Interviewer: The target is a Panacea domain-containing protein from an unclassified Arthrobacter, possibly just one domain of it, and the binder is a 67-residue minibinder.

Target sequence: MANVHDVAAYIISRSGNMSTMKLQKLCYYSQGWHLAWEGKPLFGADIEAWRLGPVVRSLYSHHRRRVSVDVWPQGDGSKLNPVERSVIDDVLLTYGGMSGLQLSELTHQERPWLKARGKARPSDSSSEVIPVSDIKEHFVEIAAQENGNDELLNWL

Starting binder: MKIKEALELAEKILERIGYPFDKSLSKLAEKIKKSEIIKILENLKIDTDDDDLNMLFESVIEEVRKE

Computed backbone of the complex, before any changes:
């Protein structure tokens, strides 16, 4: 299991300068797809259902009030294993062209964030933890829909 | 993203969460300097003590800087 600071450092090293909102959402999507493909979490840090989408609080405390980041000194991307890097690279190919604003909007349409928000109104602040099981369920479901025919062919 | 698109998306987000925002800023963006847009956004960021809103304004500032 990777340290989330090493994940953040890797993302920035691959993509260059980005908004802190974009960094946060890319970390969330990396966790989700790692759960779907590898069956276990990429990192152990909690992800919270903030009003504007999922946030890793332990990362937030290191970028608070910064507009953007171009390096993450708290982590070392070289500590990630090849599978972890491969998952993150695929996430960057899928989502890396979207802005932090667009990624925030995308997370608002997805079950893990919506469920953790519960009955909170859009204006309500919340720090409810998004359960790893809910994240996994959602991304496994998406992966199965995208690969359903391929997986059937693999079993034949 | 284009500066106007980023400001329009921010306005939509702020309206949805019930936070007052000057919706004319995206219309003014066609007529004022990029540095003035950033100054306005930085002042909004300084005036708020809300972590979510700070991240929103930071993300908009970054999109404006890219253009």
């Amino acid at each position: 299991m990777a340290n989330v600071h090493d994940v953040a450092a890797y993302i920035i090293s691959r993509s260059g300068n980005m908004s802190t909102m974009k960094l946060q959402k890319l970390c969330y999507y990396s966790q989700g797809w790692h759960l779907a493909w590898e069956g276990k979490p990429l990192f152990g840090a909690d992800i919270e259902a903030w009003r504007l989408g999922p946030v890793v609080r332990s990362l937030y405390s290191h970028h608070r009030r910064r507009v953007s980041v171009d390096v993450w000194p708290q982590g070392d991307g070289s500590k990630l294993n090849p599978v972890e890097r491969s998952v993150i690279d695929d996430v960057l190919l899928t989502y890396g062209g979207m802005s932090g604003l667009q990624l925030s909007e995308l997370t608002h349409q997805e079950r893990p964030w919506l469920k953790a928000r519960g009955k909170a109104r859009p204006s309500d602040s919340s720090s409810e933890v998004i359960p790893v099981s809910d994240i996994k369920e959602h991304f496994v479901e998406i992966a199965a829909q995208e690969n359903g025919n391929d997986e059937l062919l693999n079993w034949l | 993203m284009k500066i106007k698109e980023a400001l329009e998306l921010a306005e939509k987000i702020l309206e949805r969460i019930g936070y007052p925002f000057d919706k004319s800023l995206s219309k003014l963006a066609e007529k004022i300097k990029k540095s003035e847009i950033i100054k306005i956004l930085e002042n909004l960021k300084i005036d708020t003590d809300d972590d979510d809103l700070n991240m929103l304004f930071e993300s908009v500032i970054e999109e404006v800087r890219k253009e």

How does the starting design sit?

Designer: All the structures and binding outcomes here are computed, and none is measured. The binder mainly uses two helices. Helix 1 lies against the target's L101, E105, H108 and P122. Helix 4 and the preceding loop bring aspartates to the target's R51, R64 and R65, while binder M55 rests against target M21, Y60 and H63. Each mutant is built on and compared with the reference, the best design so far.

Interviewer: Take I17→S with E58→Y. Binder I17 touches target R51, L52 and P122, and E58 lies along target R65, R66 and V67.

Designer: The pair is predicted to be strongly deleterious. Serine keeps only target R51, while tyrosine keeps the glutamate's neighbours. Lost hydrophobic contact or an awkward ring could be responsible.

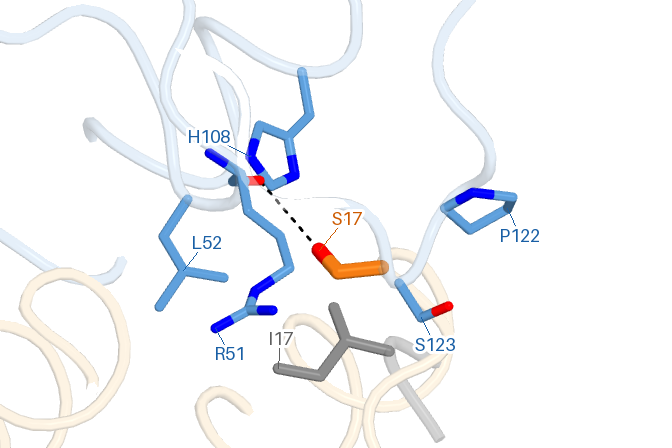
Binder I17→S near target R51, L52 and P122, with the old side chain gray, the new one orange and target residues blue. Only one of the repeated predictions is pictured each time, with dashes for its possible hydrogen bonds; the text follows the consensus of the predictions, so the two can differ.

Interviewer: What about K45→A with N54→E? The old residues only graze target R65, and K45 also brushes target V67.

Designer: This mutant is superior by the score and becomes the reference. A45 has no steady contact, while E54 rests against target R65 and hydrogen-bonds to its backbone. Removing a positive charge and adding a negative one plausibly suits this arginine-rich loop, though their shares can't be separated.

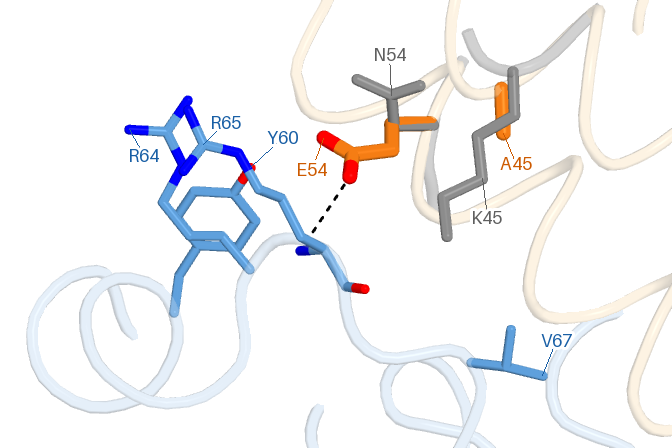
Binder K45→A and N54→E beside target R64, R65 and V67.

Interviewer: Consider D50→Y, E54→Q, S59→Q and E62→Q. D50 pairs with target R51, and E54 bonds to the backbone of target R65. S59 touches target M21 and L101, and E62 meets target N17 and S19.

Designer: Together they are far inferior by the score. The salt bridge and backbone bond disappear, although Q59 gains a hydrogen bond to target S19. Losing three acids may hurt, as may the extra bulk at 59.

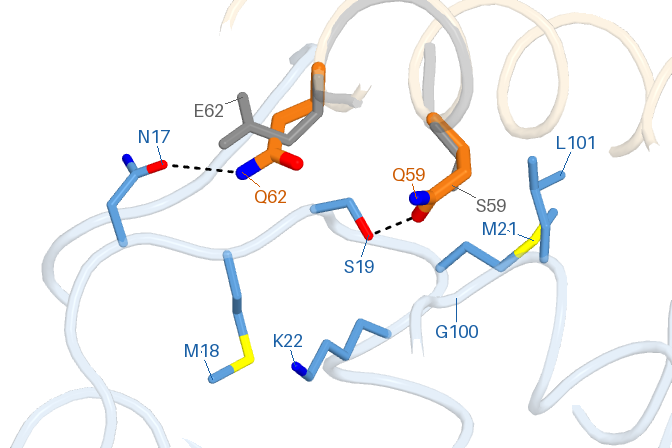
Binder S59→Q and E62→Q among target N17, S19, M21 and L101.

Interviewer: And R16→S with E54→P? R16 forms a salt bridge to target E105 and a hydrogen bond to target H108, while E54 holds the backbone of target R65.

Designer: The prediction is neutral. Both new residues scarcely reach the target, while binder L56 gains target L101. Either the lost bonds matter little or small adjustments elsewhere compensate.

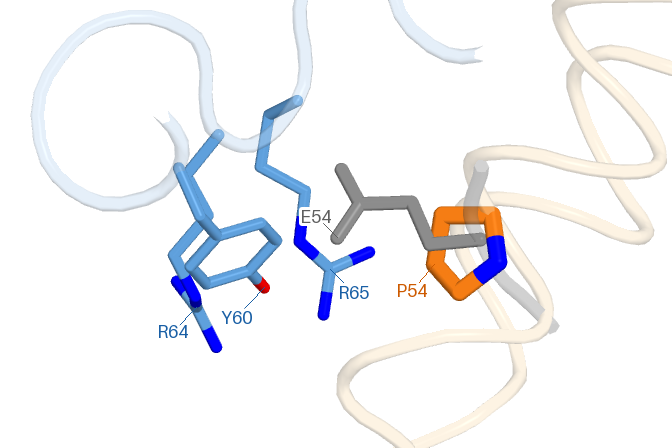
Binder E54→P near target Y60, R64 and R65.

Interviewer: How about L9→Y with E58→I? L9 touches target L101, Q102 and E105, and E58 follows target R65 through V67.

Designer: By the score, that is much inferior. Y9 bonds to the backbone of target L101 but leaves Q102, and I58 keeps only target V67. The ring or the branched isoleucine may fit poorly, since contacts also slip at binder 17 and 62.

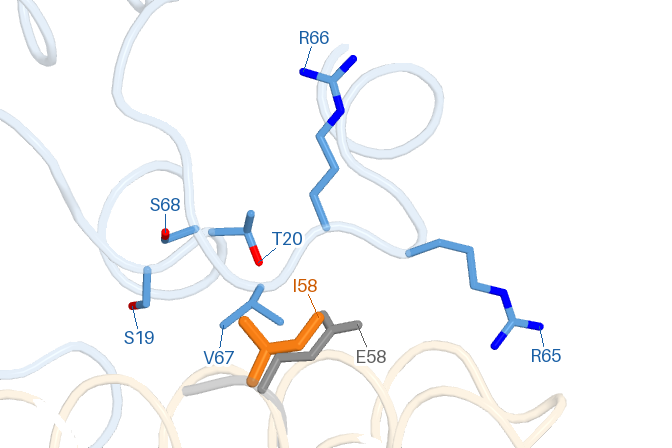
Binder E58→I beside target R65, R66 and V67.

Interviewer: What does S59→L do alone? The serine sits against target M21 and L101.

Designer: It is predicted to be highly deleterious. Leucine meets the same partners, but binder D51 loses target W50 and its hydrogen bond to Y60. The space is probably tight, so even a hydrophobic residue among hydrophobic neighbours can push the helix out of place.

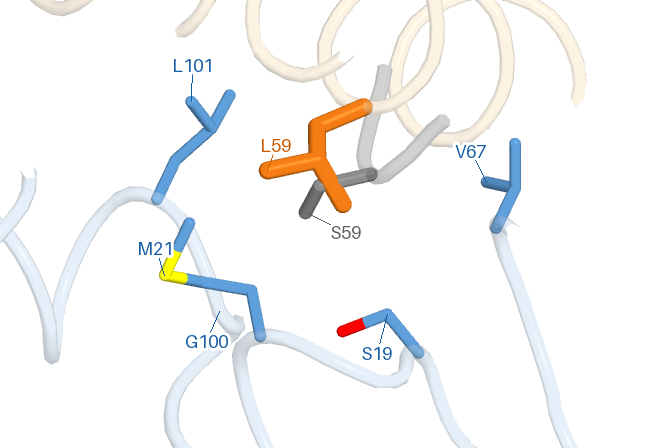
Binder S59→L next to target M21 and L101.

Interviewer: Take I17→L with L53→S. I17 contacts target R51, L52 and P122, while L53 only skims the first two.

Designer: The mutant is markedly inferior by the score. L17 loses target P122, S53 hardly reaches the target, and binder L56 leaves target L52. Serine might weaken the binder's own packing, or leucine's shape might suit position 17 poorly.

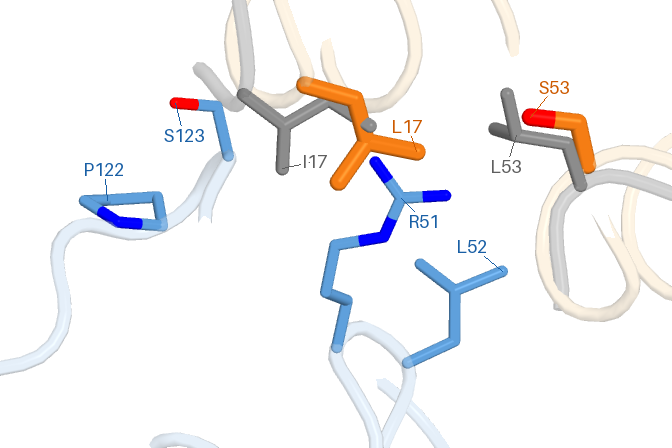
Binder I17→L and L53→S near target R51, L52 and P122.

Interviewer: And L53→V, at that same light contact with target R51 and L52?

Designer: It comes out neutral in the prediction. Valine is just as peripheral, so a smaller hydrophobic residue seems sufficient.

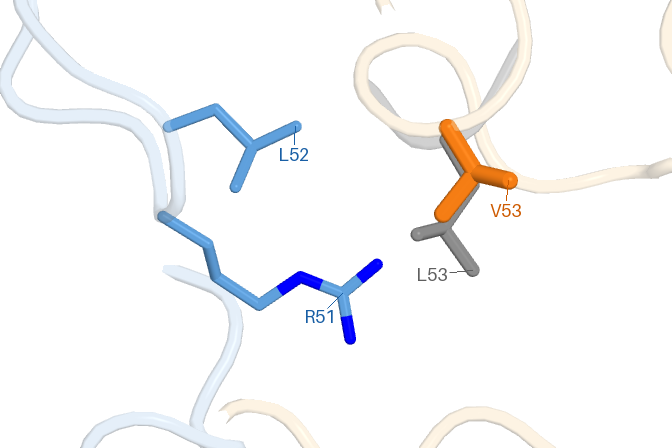
Binder L53→V beside target R51 and L52.

Interviewer: What about I17→T with L53→I? Both old residues face target R51 and L52, and I17 also reaches target P122.

Designer: The score is about level. Both new residues touch target R51, while binder I13 picks up target L52 and binder R16 picks up P122. Those neighbours may cover for the isoleucine, which suggests its full set of contacts is dispensable.

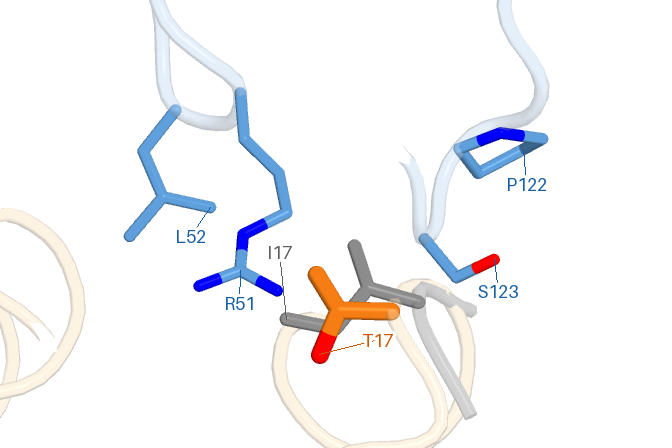
Binder I17→T near target R51, L52 and P122.

Interviewer: Consider E62→F. The glutamate hydrogen-bonds to target N17 and touches S19.

Designer: That is predicted to be beneficial, and the reference now includes it. The ring spreads across target N17, M18, S19 and S68. Covering these loops is probably worth more than one exposed hydrogen bond, which water can readily replace.

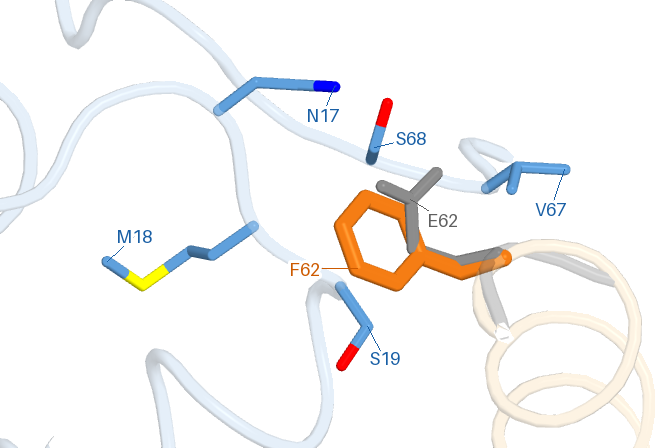
Binder E62→F against target N17, M18, S19 and S68.

Interviewer: How do R16→N and D52→Q fare? R16 bonds to target E105 and H108, while D52 touches target L52 and forms a salt bridge with R51.

Designer: They are inferior by the score. N16 makes only glancing contact, and Q52 hydrogen-bonds to target R51 without the charge pairing. Since serine at 16 is tolerated in another mutant, the lost acid is the likelier cause.

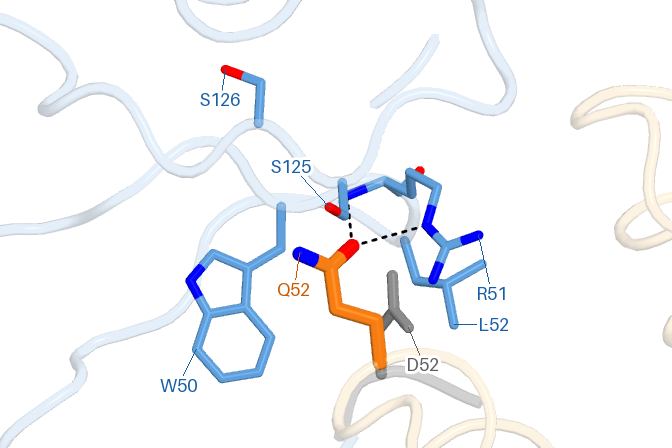
Binder D52→Q near target W50, R51 and L52.

Interviewer: Take D50→A, D52→Y, L56→F and E63→Y. Both aspartates pair with target R51, L56 touches target L52, and E63 touches target S99.

Designer: The predicted effect is severely deleterious. F56 adds target M21 and L101, and Y63 bonds to the backbone of target G100, but both salt bridges to target R51 vanish. The rings apparently cannot make up for that, and may themselves crowd the interface.

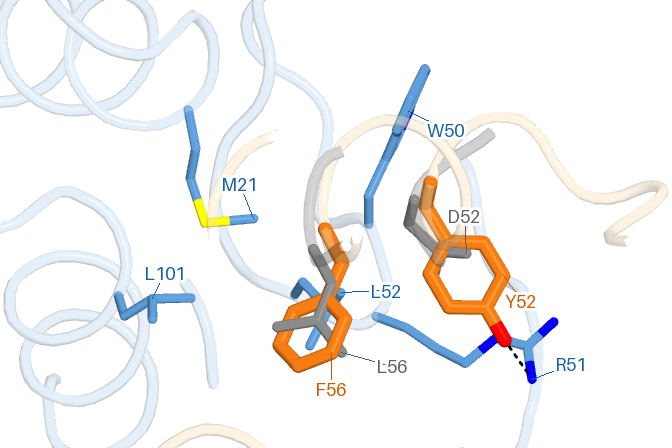
Binder D52→Y and L56→F among target M21, W50, R51, L52 and L101.

Interviewer: What of E58→A, where the glutamate runs along target R65, R66 and V67?

Designer: It is predicted to be neutral. Alanine keeps only target V67, so the long acid seems to contribute little. If position 58 hurts the tyrosine and isoleucine mutants, shape is a likelier reason than lost charge.

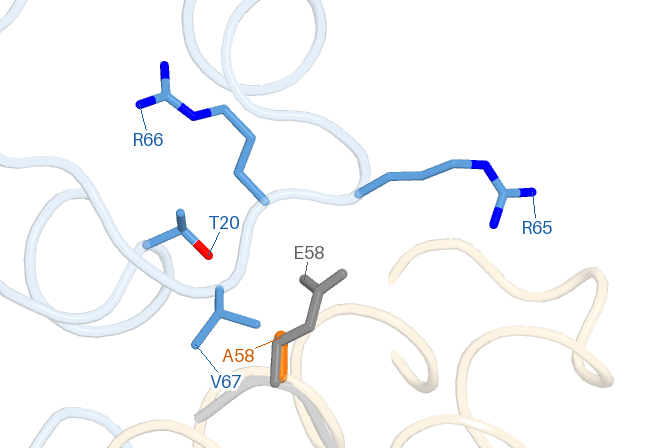
Binder E58→A beside target R65, R66 and V67.

Interviewer: And D52→E? The aspartate has its salt bridge to target R51 and its contact with L52.

Designer: The score hardly moves. Glutamate keeps the bridge and adds bonds to the backbone of target R51 and L52. Charge appears to matter more here than exact length.

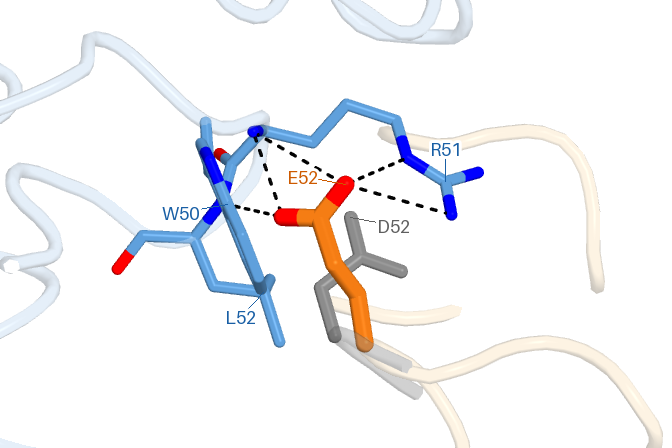
Binder D52→E with target W50, R51 and L52.

Interviewer: How about D50→S, which removes the other salt bridge to target R51?

Designer: Neutral is the prediction. Serine hydrogen-bonds to that arginine, which still has binder D52, so a second acid seems optional.

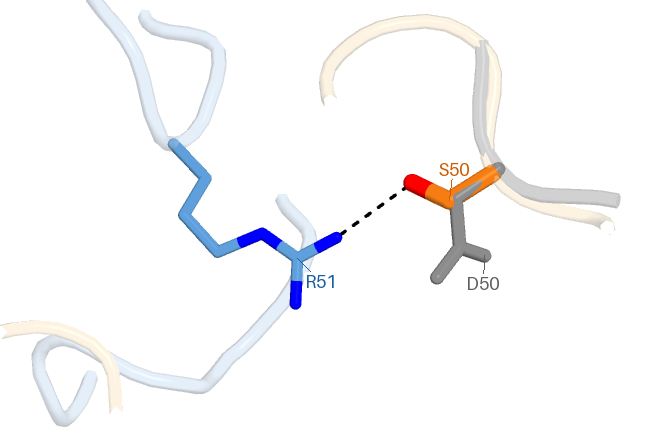
Binder D50→S beside target R51.

Interviewer: Consider R16→Y, M55→W, E58→N and V60→T. R16 bonds to target E105 and H108, and M55 now touches target W50, Y60 and H63. E58 lines target R65 through V67, and V60 meets target L101.

Designer: The combination is superior by the score and takes over as the reference. W55 hydrogen-bonds to target T20 and contacts M21, Q24, W50, L52, V55, Y60 and H63. Y16 lies against target H108, W113 and P122, and binder K12 now pairs with target E105. N58 bonds to the backbone of target R65, while T60 is barely involved. Tryptophan filling a largely hydrophobic pocket is an attractive explanation, but no mutant isolates it.

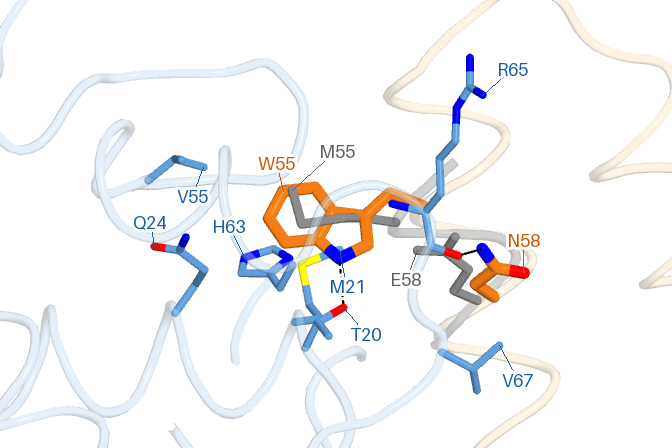
Binder M55→W and E58→N among target T20, M21, Q24, V55, H63 and R65.

Interviewer: What about L9→M with S59→A? Both old residues touch target L101, and L9 also meets target Q102 and E105.

Designer: They are predicted to be neutral. M9 keeps target L101 and E105, and A59 touches target M21 and L101. Alanine's tolerance fits the idea that position 59 needs to stay small.

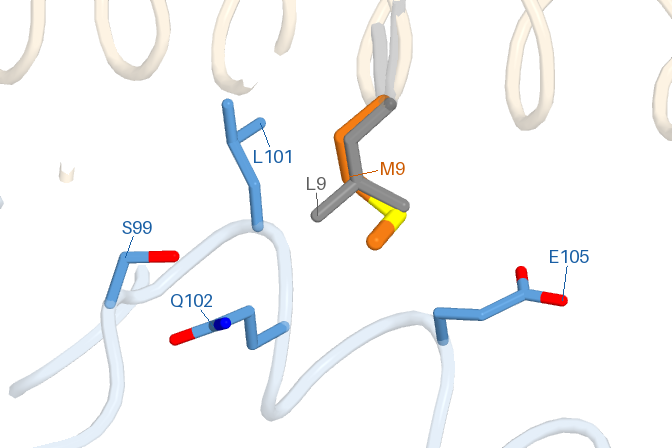
Binder L9→M near target L101, Q102 and E105.

Interviewer: And D52→Y with E54→K? D52 forms a salt bridge with target R51, and E54 now has one with target R65.

Designer: The pair is predicted to be deleterious. Y52 touches target W50 and R51, but both bridges go, as does binder N58's backbone bond. K54 hardly meets target R65, which probably repels it.

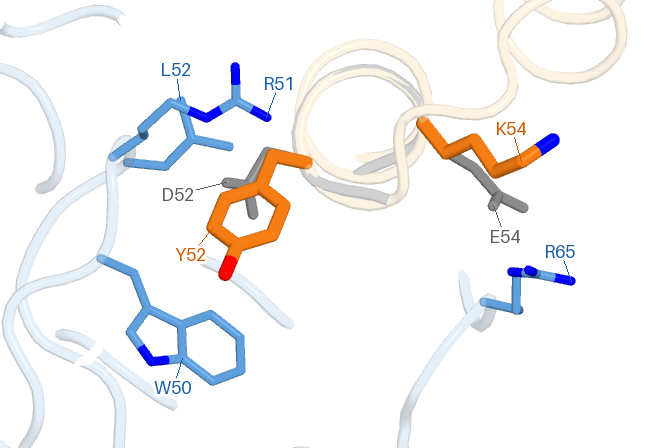
Binder D52→Y and E54→K near target W50, R51 and R65.

Interviewer: Which design is best overall?

Designer: The one carrying R16→Y, K45→A, N54→E, M55→W, E58→N, V60→T and E62→F. It is far superior to the start by the score, and its predicted interface is confident.

Final binder: MKIKEALELAEKILEYIGYPFDKSLSKLAEKIKKSEIIKILENLAIDTDDDDLEWLFNSTIFEVRKE

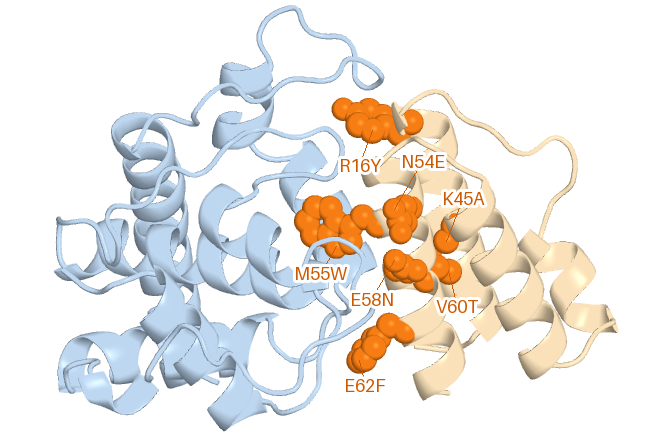
The final complex, with the target pale blue, the binder pale orange and side chains that differ from the start as orange spheres.

Interviewer: What does this target want from a binder?

Designer: The predictions favor aromatic residues where there is room. The clearest case is binder F62, over target N17 to S19. W55 in the pocket by target M21, W50 and Y60, and Y16 against target H108 and W113, are supported only as part of a group.

They also favor acids facing the target's arginines: aspartate or glutamate at binder 52 for target R51 and, less certainly, glutamate at 54 for target R65. Leucine or methionine suits binder 9, beside target L101, and binder 59 should be serine or alanine. Binder 50 accepts serine, 53 accepts aliphatic swaps, and 58 accepts alanine or asparagine.

Above all, avoid bulk at binder 59. On evidence from combined mutations, also avoid uncharged residues at 52, lysine at 54, serine at 53, and tyrosine or isoleucine at 58.